Reading a nanobody interface with a DUF2808 protein

The target is a DUF2808 domain-containing protein from Cyanobacteriota: MLSKLPIKATLLTLTTATIFSGSALLTPKAAFAGVASIGQQLIDVAIAAGLMNRTPTHEPHIGTLRAGRSHVVNINLRSGVTYNLISVCDEYCTDVDIKLYDENSNLVDSDIRSNDIAIVSVTPRWSGEFYVKVDLVNCSANYCYYGVGVFGQ

The starting design is a nanobody of 122 residues: QVQLQESGGGLVQAGGSLRLSCAVSGSIFNILILDWYRQAPGKQRELVASLIAGIRTKYADSVKGRFTITRDNAKNTVYLQMNSLKPEDTAVYYCHADTYLGGGDYRREHYWGQGTQVTVSS

A model of the two together, with the target as the first chain:
């Protein structure tokens, strides 16, 4: 009946509160929730994979990619430590790939199977810089969040 | 070795419901993802639903809101509840496990069930 008046009164409520109707937190929270969700997924996968040390040894890398795009992350690894590098992606992504290269660009390990979790491992013979290439293969949104976690054993 | 056995397929009228089961048995692999795939005649096998790390679910757009993947840890069984079935859901449904053996041998393995036929008549 008074839908037009509620529209303005709703907009008054929405002008003060829709942007943040108890949800002043929504836009920045949604971005942070996406990042936090990916971080939790890395830990969940480490647990599901049965890793003994489930605390990342390096700061996790979390970002966004469009379908068919790639990103390279540089990491320093110590000789004699066995590392598992895990990549995951968000609910709009069904396929993420990972390739691990040593500092001379030699392929050390890869996981290019069609799924949401990619895991590679290495026990470096030398301490040095390694390159992790993440390929976001399928993403049904404009962008998908992804993450790379590094777990040393 | 992980072994997967699907059951619960059959003939159902459009609009009906069906629950598929995937019994998981076998040895010491850690399961990263349990999936349901389907393959209709003349089509490529497609992902339908995923249970990731035992807790997160993903669905193909064509089934979102109609299908639900769940897990019964006590029975070591994963289910696909299929509601509001359509003739285009007719396919062989496959259970798939993506596993990881940690602890030094770091081996990733994939296992498939034999498939169960689902036929949705109009």

All structures and outcomes here are computed rather than measured, with gains and losses reflecting how a structure prediction model rates each mutant's interface. Numbering runs sequentially along each chain and follows no antibody scheme.

The nanobody meets the target with all three binding loops. In CDR1, L32 and I33 rest on a largely nonpolar patch that includes target A48, A49, I117 and I119. CDR2 lies against the target helix bearing Q41, D44 and V45 and reaches target D116. CDR3 spans the target's strands around N84 and its loop at R113 and N115. Every change below is made in the binder, on the running best, which at first is the starting design.

Mutant 1. K58 in CDR2 forms a salt bridge with target D116 and hydrogen bonds to the backbone of target D90 and C93. What does K58G do?

Prediction: A loss of binding, and the change is dropped. The mutant cannot be placed on the target with confidence, probably because glycine offers neither charge nor reach to this acidic patch.

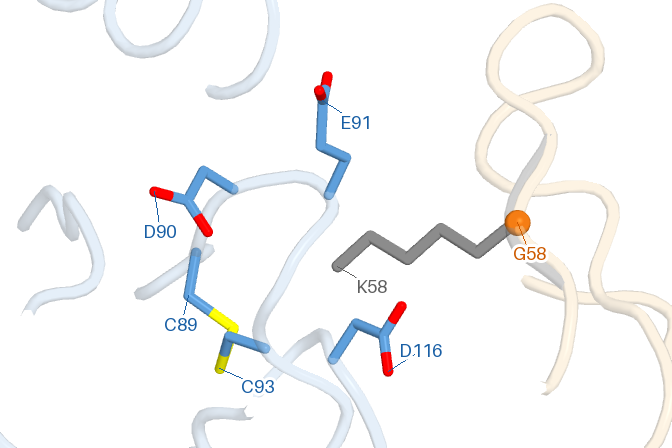
K58G overlaid on the earlier pose near target D90, C93 and D116, with the old residue gray, the new one orange and target residues blue. Here and below, any dashes link polar atoms that lie close in one sampled model; the text goes by what most predictions agree on, which may be fewer bonds.

Mutant 2. I52 in CDR2 rests against target I117. How does I52V, one carbon smaller, fare?

Prediction: It is expected to bind worse and is set aside. No reliable pose emerges. Valine may be too short to keep the nonpolar contact snug.

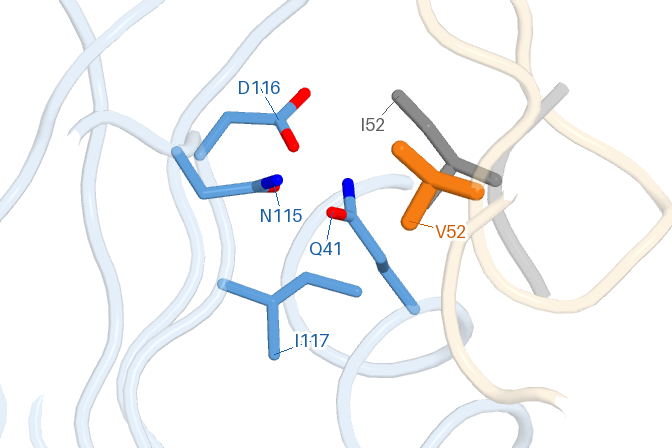
I52V beside target Q41, N115, D116 and I117.

Mutant 3. N30 in CDR1 only grazes target A48, A49 and G50. What follows from N30M?

Prediction: A loss, so asparagine stays. The mutant's placement is uncertain, and such faint original contacts explain little. A long nonpolar side chain may fit poorly at this edge.

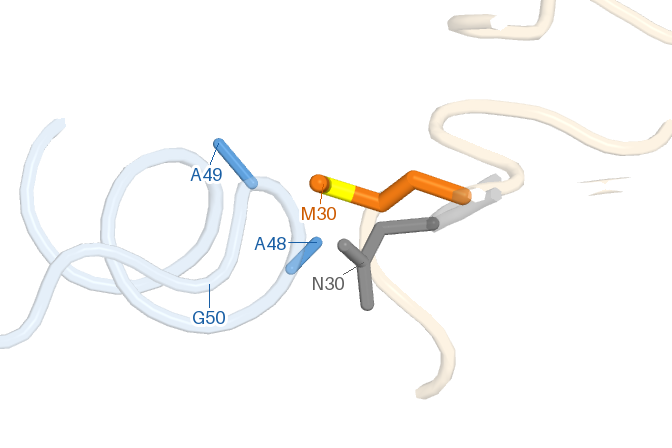
N30M near target A48, A49 and G50.

Mutant 4. H110 in CDR3 lies against target R113 and hydrogen bonds to it. What happens with H110Q?

Prediction: A large gain, and this mutant becomes the running best. Q110 still leans on R113 but lacks the hydrogen bond, and binder K58 loses its packing against target D116 while keeping the salt bridge. These contacts do not explain the gain, though a flexible, neutral amide may sit more easily beside arginine than a ring does.

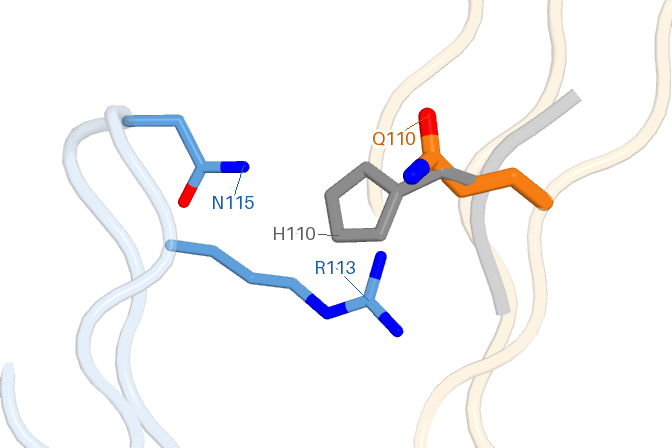
H110Q with target R113 and N115.

Mutant 5. In the running best, R56 in CDR2 touches and hydrogen bonds to target Q41 and forms a salt bridge with target D116. What is the effect of R56Q?

Prediction: Binding is modelled as far worse, and arginine is retained. There is no dependable pose to inspect. Glutamine can hydrogen bond, but being shorter and neutral, it probably cannot serve both partners.

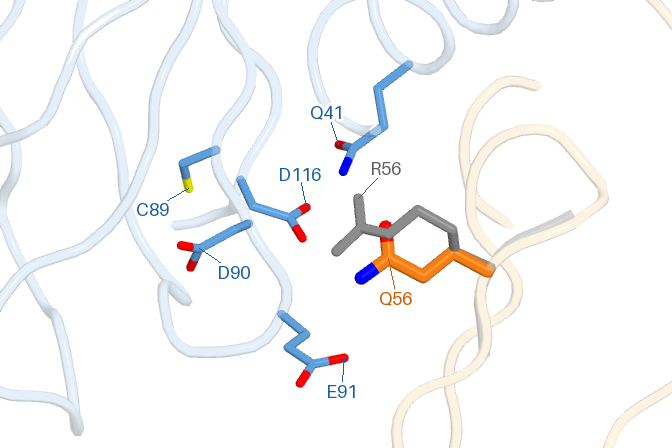
R56Q overlaid on the earlier pose, near target Q41, E91 and D116.

Mutant 6. Y100 in CDR3 covers target A49 and I119 and hydrogen bonds to target N84. Where does Y100A lead?

Prediction: To a large loss, so it is discarded. The binder's position becomes unclear. Alanine lacks both the ring and the hydroxyl, which likely gives up nonpolar packing and a polar anchor at once.

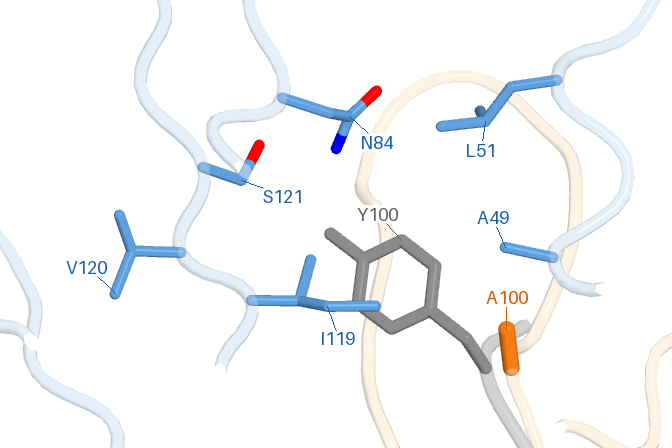
Y100A among target A49, N84 and I119.

Mutant 7. I31 in CDR1 just brushes target A48. Does I31F make a difference?

Prediction: Binding is about the same, and the change is not kept. F31 also just brushes A48, suggesting that extra bulk here finds little to engage.

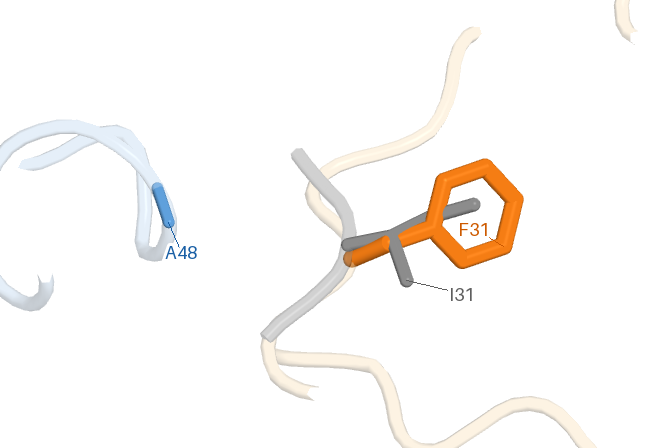
I31F next to target A48.

Mutant 8. Binder N30 now lies at the fringe of target A48 and G50. What about N30S?

Prediction: Essentially no difference, so the running best stands. S30 keeps a faint contact with A48. Taken with N30M, this suggests that small polar residues suit the position better than a long nonpolar one.

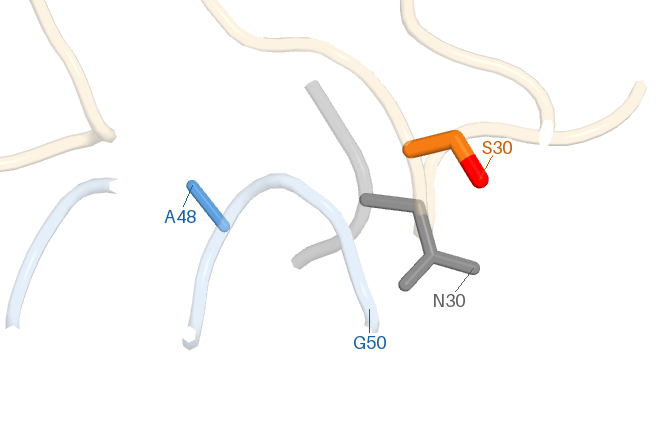
N30S near target A48 and G50.

Mutant 9. Y100Q puts an amide where the binder's tyrosine meets target A49, I119 and N84. How does it compare?

Prediction: It is expected to bind far worse, and tyrosine stays. No trustworthy arrangement is found. Since both alanine and polar glutamine fall short, the ring's breadth and reach probably matter, and hydrogen bonding ability alone seems insufficient.

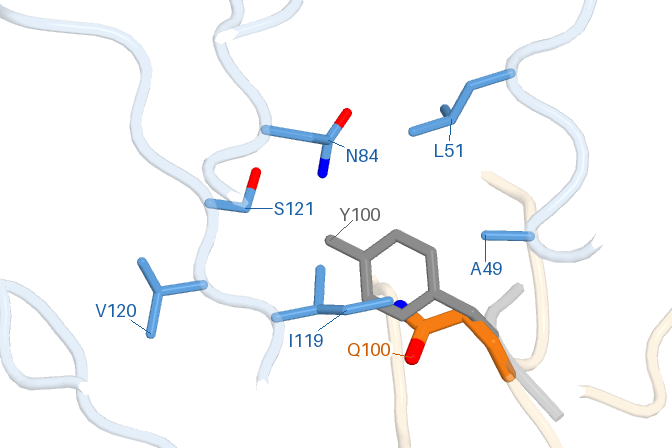
Y100Q among target A49, N84 and I119.

Mutant 10. I33 in CDR1 sits against target N115 and I117. What does I33V bring?

Prediction: A large loss, and it is not carried forward. The complex is too uncertain to read contacts from. As at binder position 52, removing one carbon may loosen a close fit around target I117.

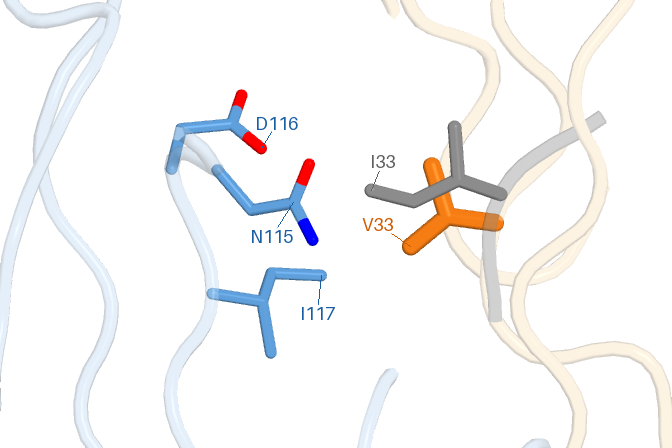
I33V beside target N115, D116 and I117.

Mutant 11. L32 in CDR1 nestles among target A48, A49 and I119. How does the design respond to L32S?

Prediction: Binding falls sharply, so leucine remains. The mutant has no well-defined pose. Small, polar serine is presumably a poor cover for these hydrocarbon side chains.

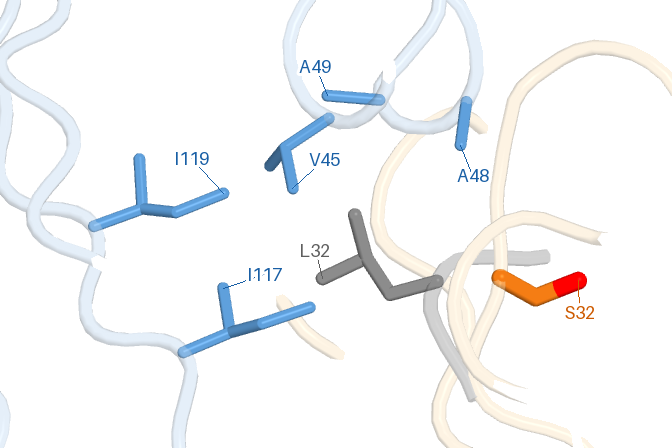
L32S overlaid on the earlier pose, near target A48, A49, I117 and I119.

Mutant 12. R108 in CDR3 forms a salt bridge with target D111 and hydrogen bonds to target N115 and the backbone of I117. It also lies against the like-charged target R113, hydrogen bonding to it through its own backbone. What does the charge reversal R108D do?

Prediction: A loss, and the change is dropped. D108 makes no lasting contact. Binder Y100 now meets target R113, and binder L101 meets target A49 and N84, but binder L32 leaves A49 and binder I33 leaves N115 and I117. Arginine's network apparently outweighs any repulsion from R113.

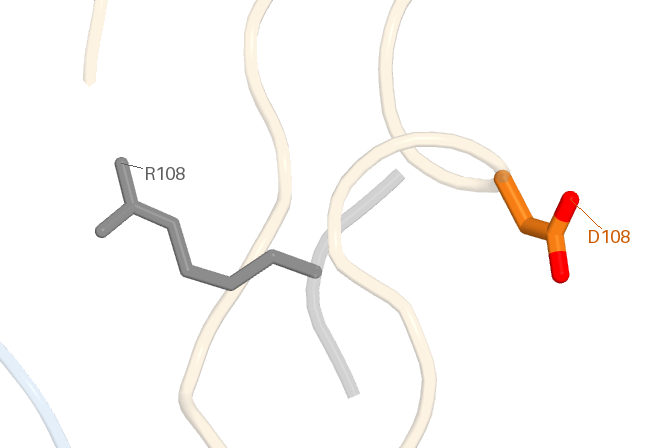
R108D with the old binder overlaid on the new pose and no target residue close enough to draw.

Mutant 13. F29 in CDR1 skims target I47 and A48. What comes of F29L?

Prediction: The mutant is expected to bind worse and is left behind. L29 skims the same residues, and binder Y106 gains a hydrogen bond to target R54. The contacts do not account for the loss; phenylalanine may help support the shape of CDR1.

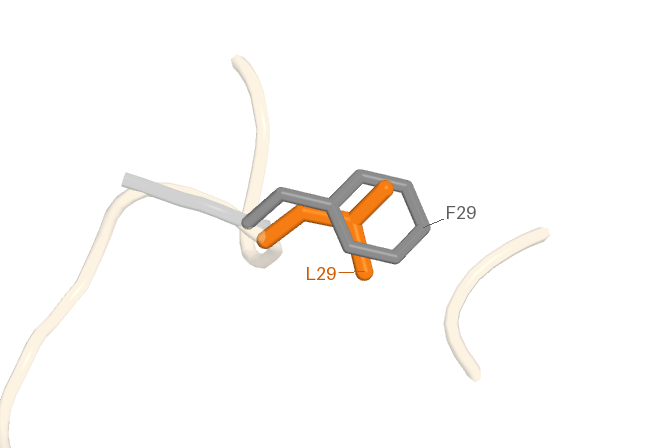
F29L, with no target residue near enough to appear.

Mutant 14. L101 in CDR3 has no consistent contact with the target. How does L101G turn out?

Prediction: A gain, so L101G joins H110Q in the running best. G101 has no consistent contact either, and binder R108 loses its backbone hydrogen bond to target R113. Neither observation explains the result. Glycine might let the loop bend more comfortably beside binder Y100.

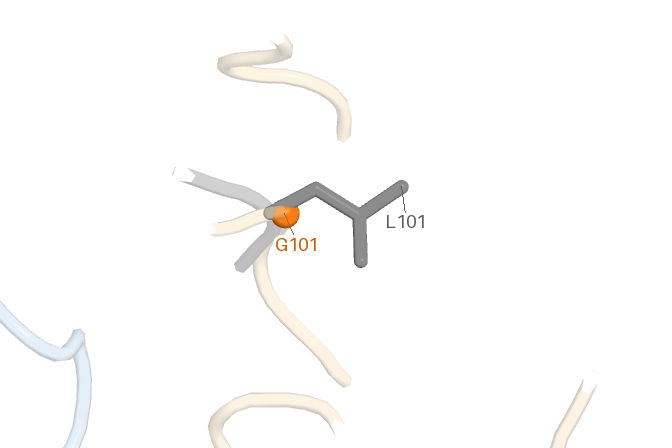
L101G, with no target residue within drawing range.

Mutant 15. I33F places an aromatic ring where the binder's isoleucine meets target N115 and I117. What is the result?

Prediction: A large loss, and isoleucine is kept. The binder's placement is unresolved. With smaller valine and larger phenylalanine both disfavored, this spot appears to select for shape as well as nonpolar character.

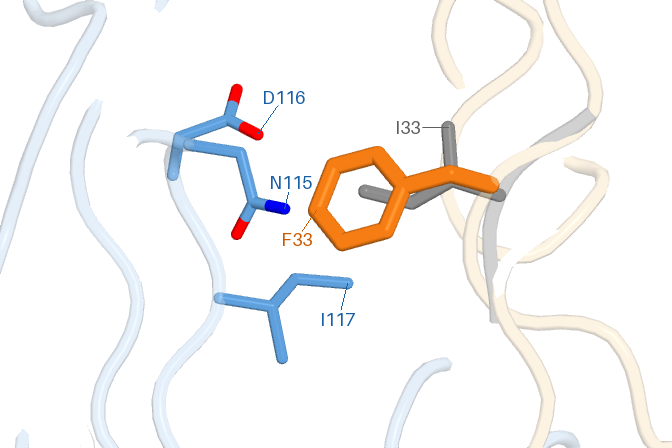
I33F overlaid on the earlier pose, beside target N115, D116 and I117.

Mutant 16. In the running best, D98 in CDR3 forms a salt bridge with target R113 and a hydrogen bond with target N115. How does D98E fare?

Prediction: Binding is computed to be far worse, so aspartate stays. No convincing pose results. The charge is preserved, so the extra carbon probably puts the carboxylate out of line with its partners.

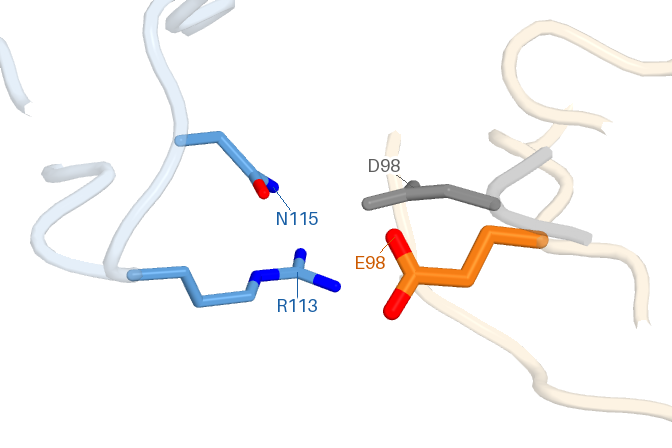
D98E with target R113 and N115.

Mutant 17. Binder K58 now touches target E91, hydrogen bonds to the backbone of target C93 and pairs with target D116. What does K58R do?

Prediction: A gain, and the change is kept. R58 retains the D116 salt bridge, hydrogen bonds to the backbones of both E91 and C93, and rests on target T94. Binder R108 also recovers its backbone hydrogen bond to target R113. Arginine's broad, positive tip likely engages more of this acidic region than lysine does, whereas glycine has no side chain to offer it.

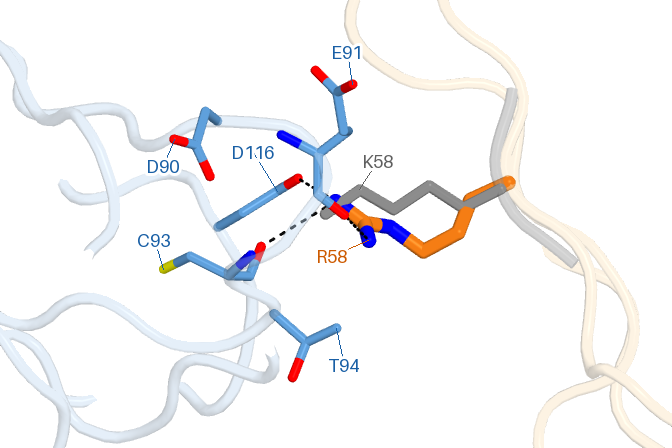
K58R among target E91, C93, T94 and D116.

The best design overall carries H110Q, L101G and K58R: QVQLQESGGGLVQAGGSLRLSCAVSGSIFNILILDWYRQAPGKQRELVASLIAGIRTRYADSVKGRFTITRDNAKNTVYLQMNSLKPEDTAVYYCHADTYGGGGDYRREQYWGQGTQVTVSS

It is predicted to bind far better than the starting design, though its modelled interface is only moderately confident.

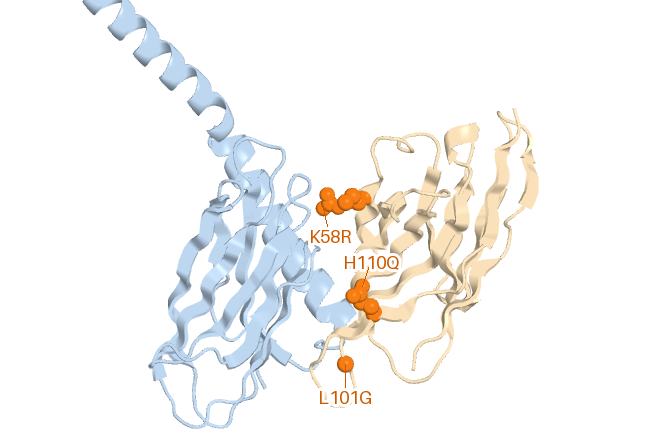
The final complex, with the target pale blue, the binder pale orange and the side chains that differ from the start as orange spheres.

What does this target want from a binder? The predictions favor a closely fitted nonpolar center over target A48, A49, I117 and I119. The binder supplies it with leucine at 32, isoleucine at 33 and 52, and tyrosine at 100, which also hydrogen bonds to target N84.

Around that center, they favor matched charges with suitable reach: binder arginines at 56 and 58 for target D116, arginine at 108 for target D111, and aspartate at 98 for target R113. Glutamine is preferred to histidine at binder position 110, and glycine to leucine at 101, for reasons the contacts leave open. At the binder's rim, serine at 30 and phenylalanine at 31 are tolerated without predicted benefit.

The predictions argue against shrinking the binder's central side chains, putting a bulky ring at 33, lengthening the acid at 98, or giving up positive charge at 56, 58 or 108. They also disfavor leucine at 29 and methionine at 30, so even a position with little target contact can be costly to change.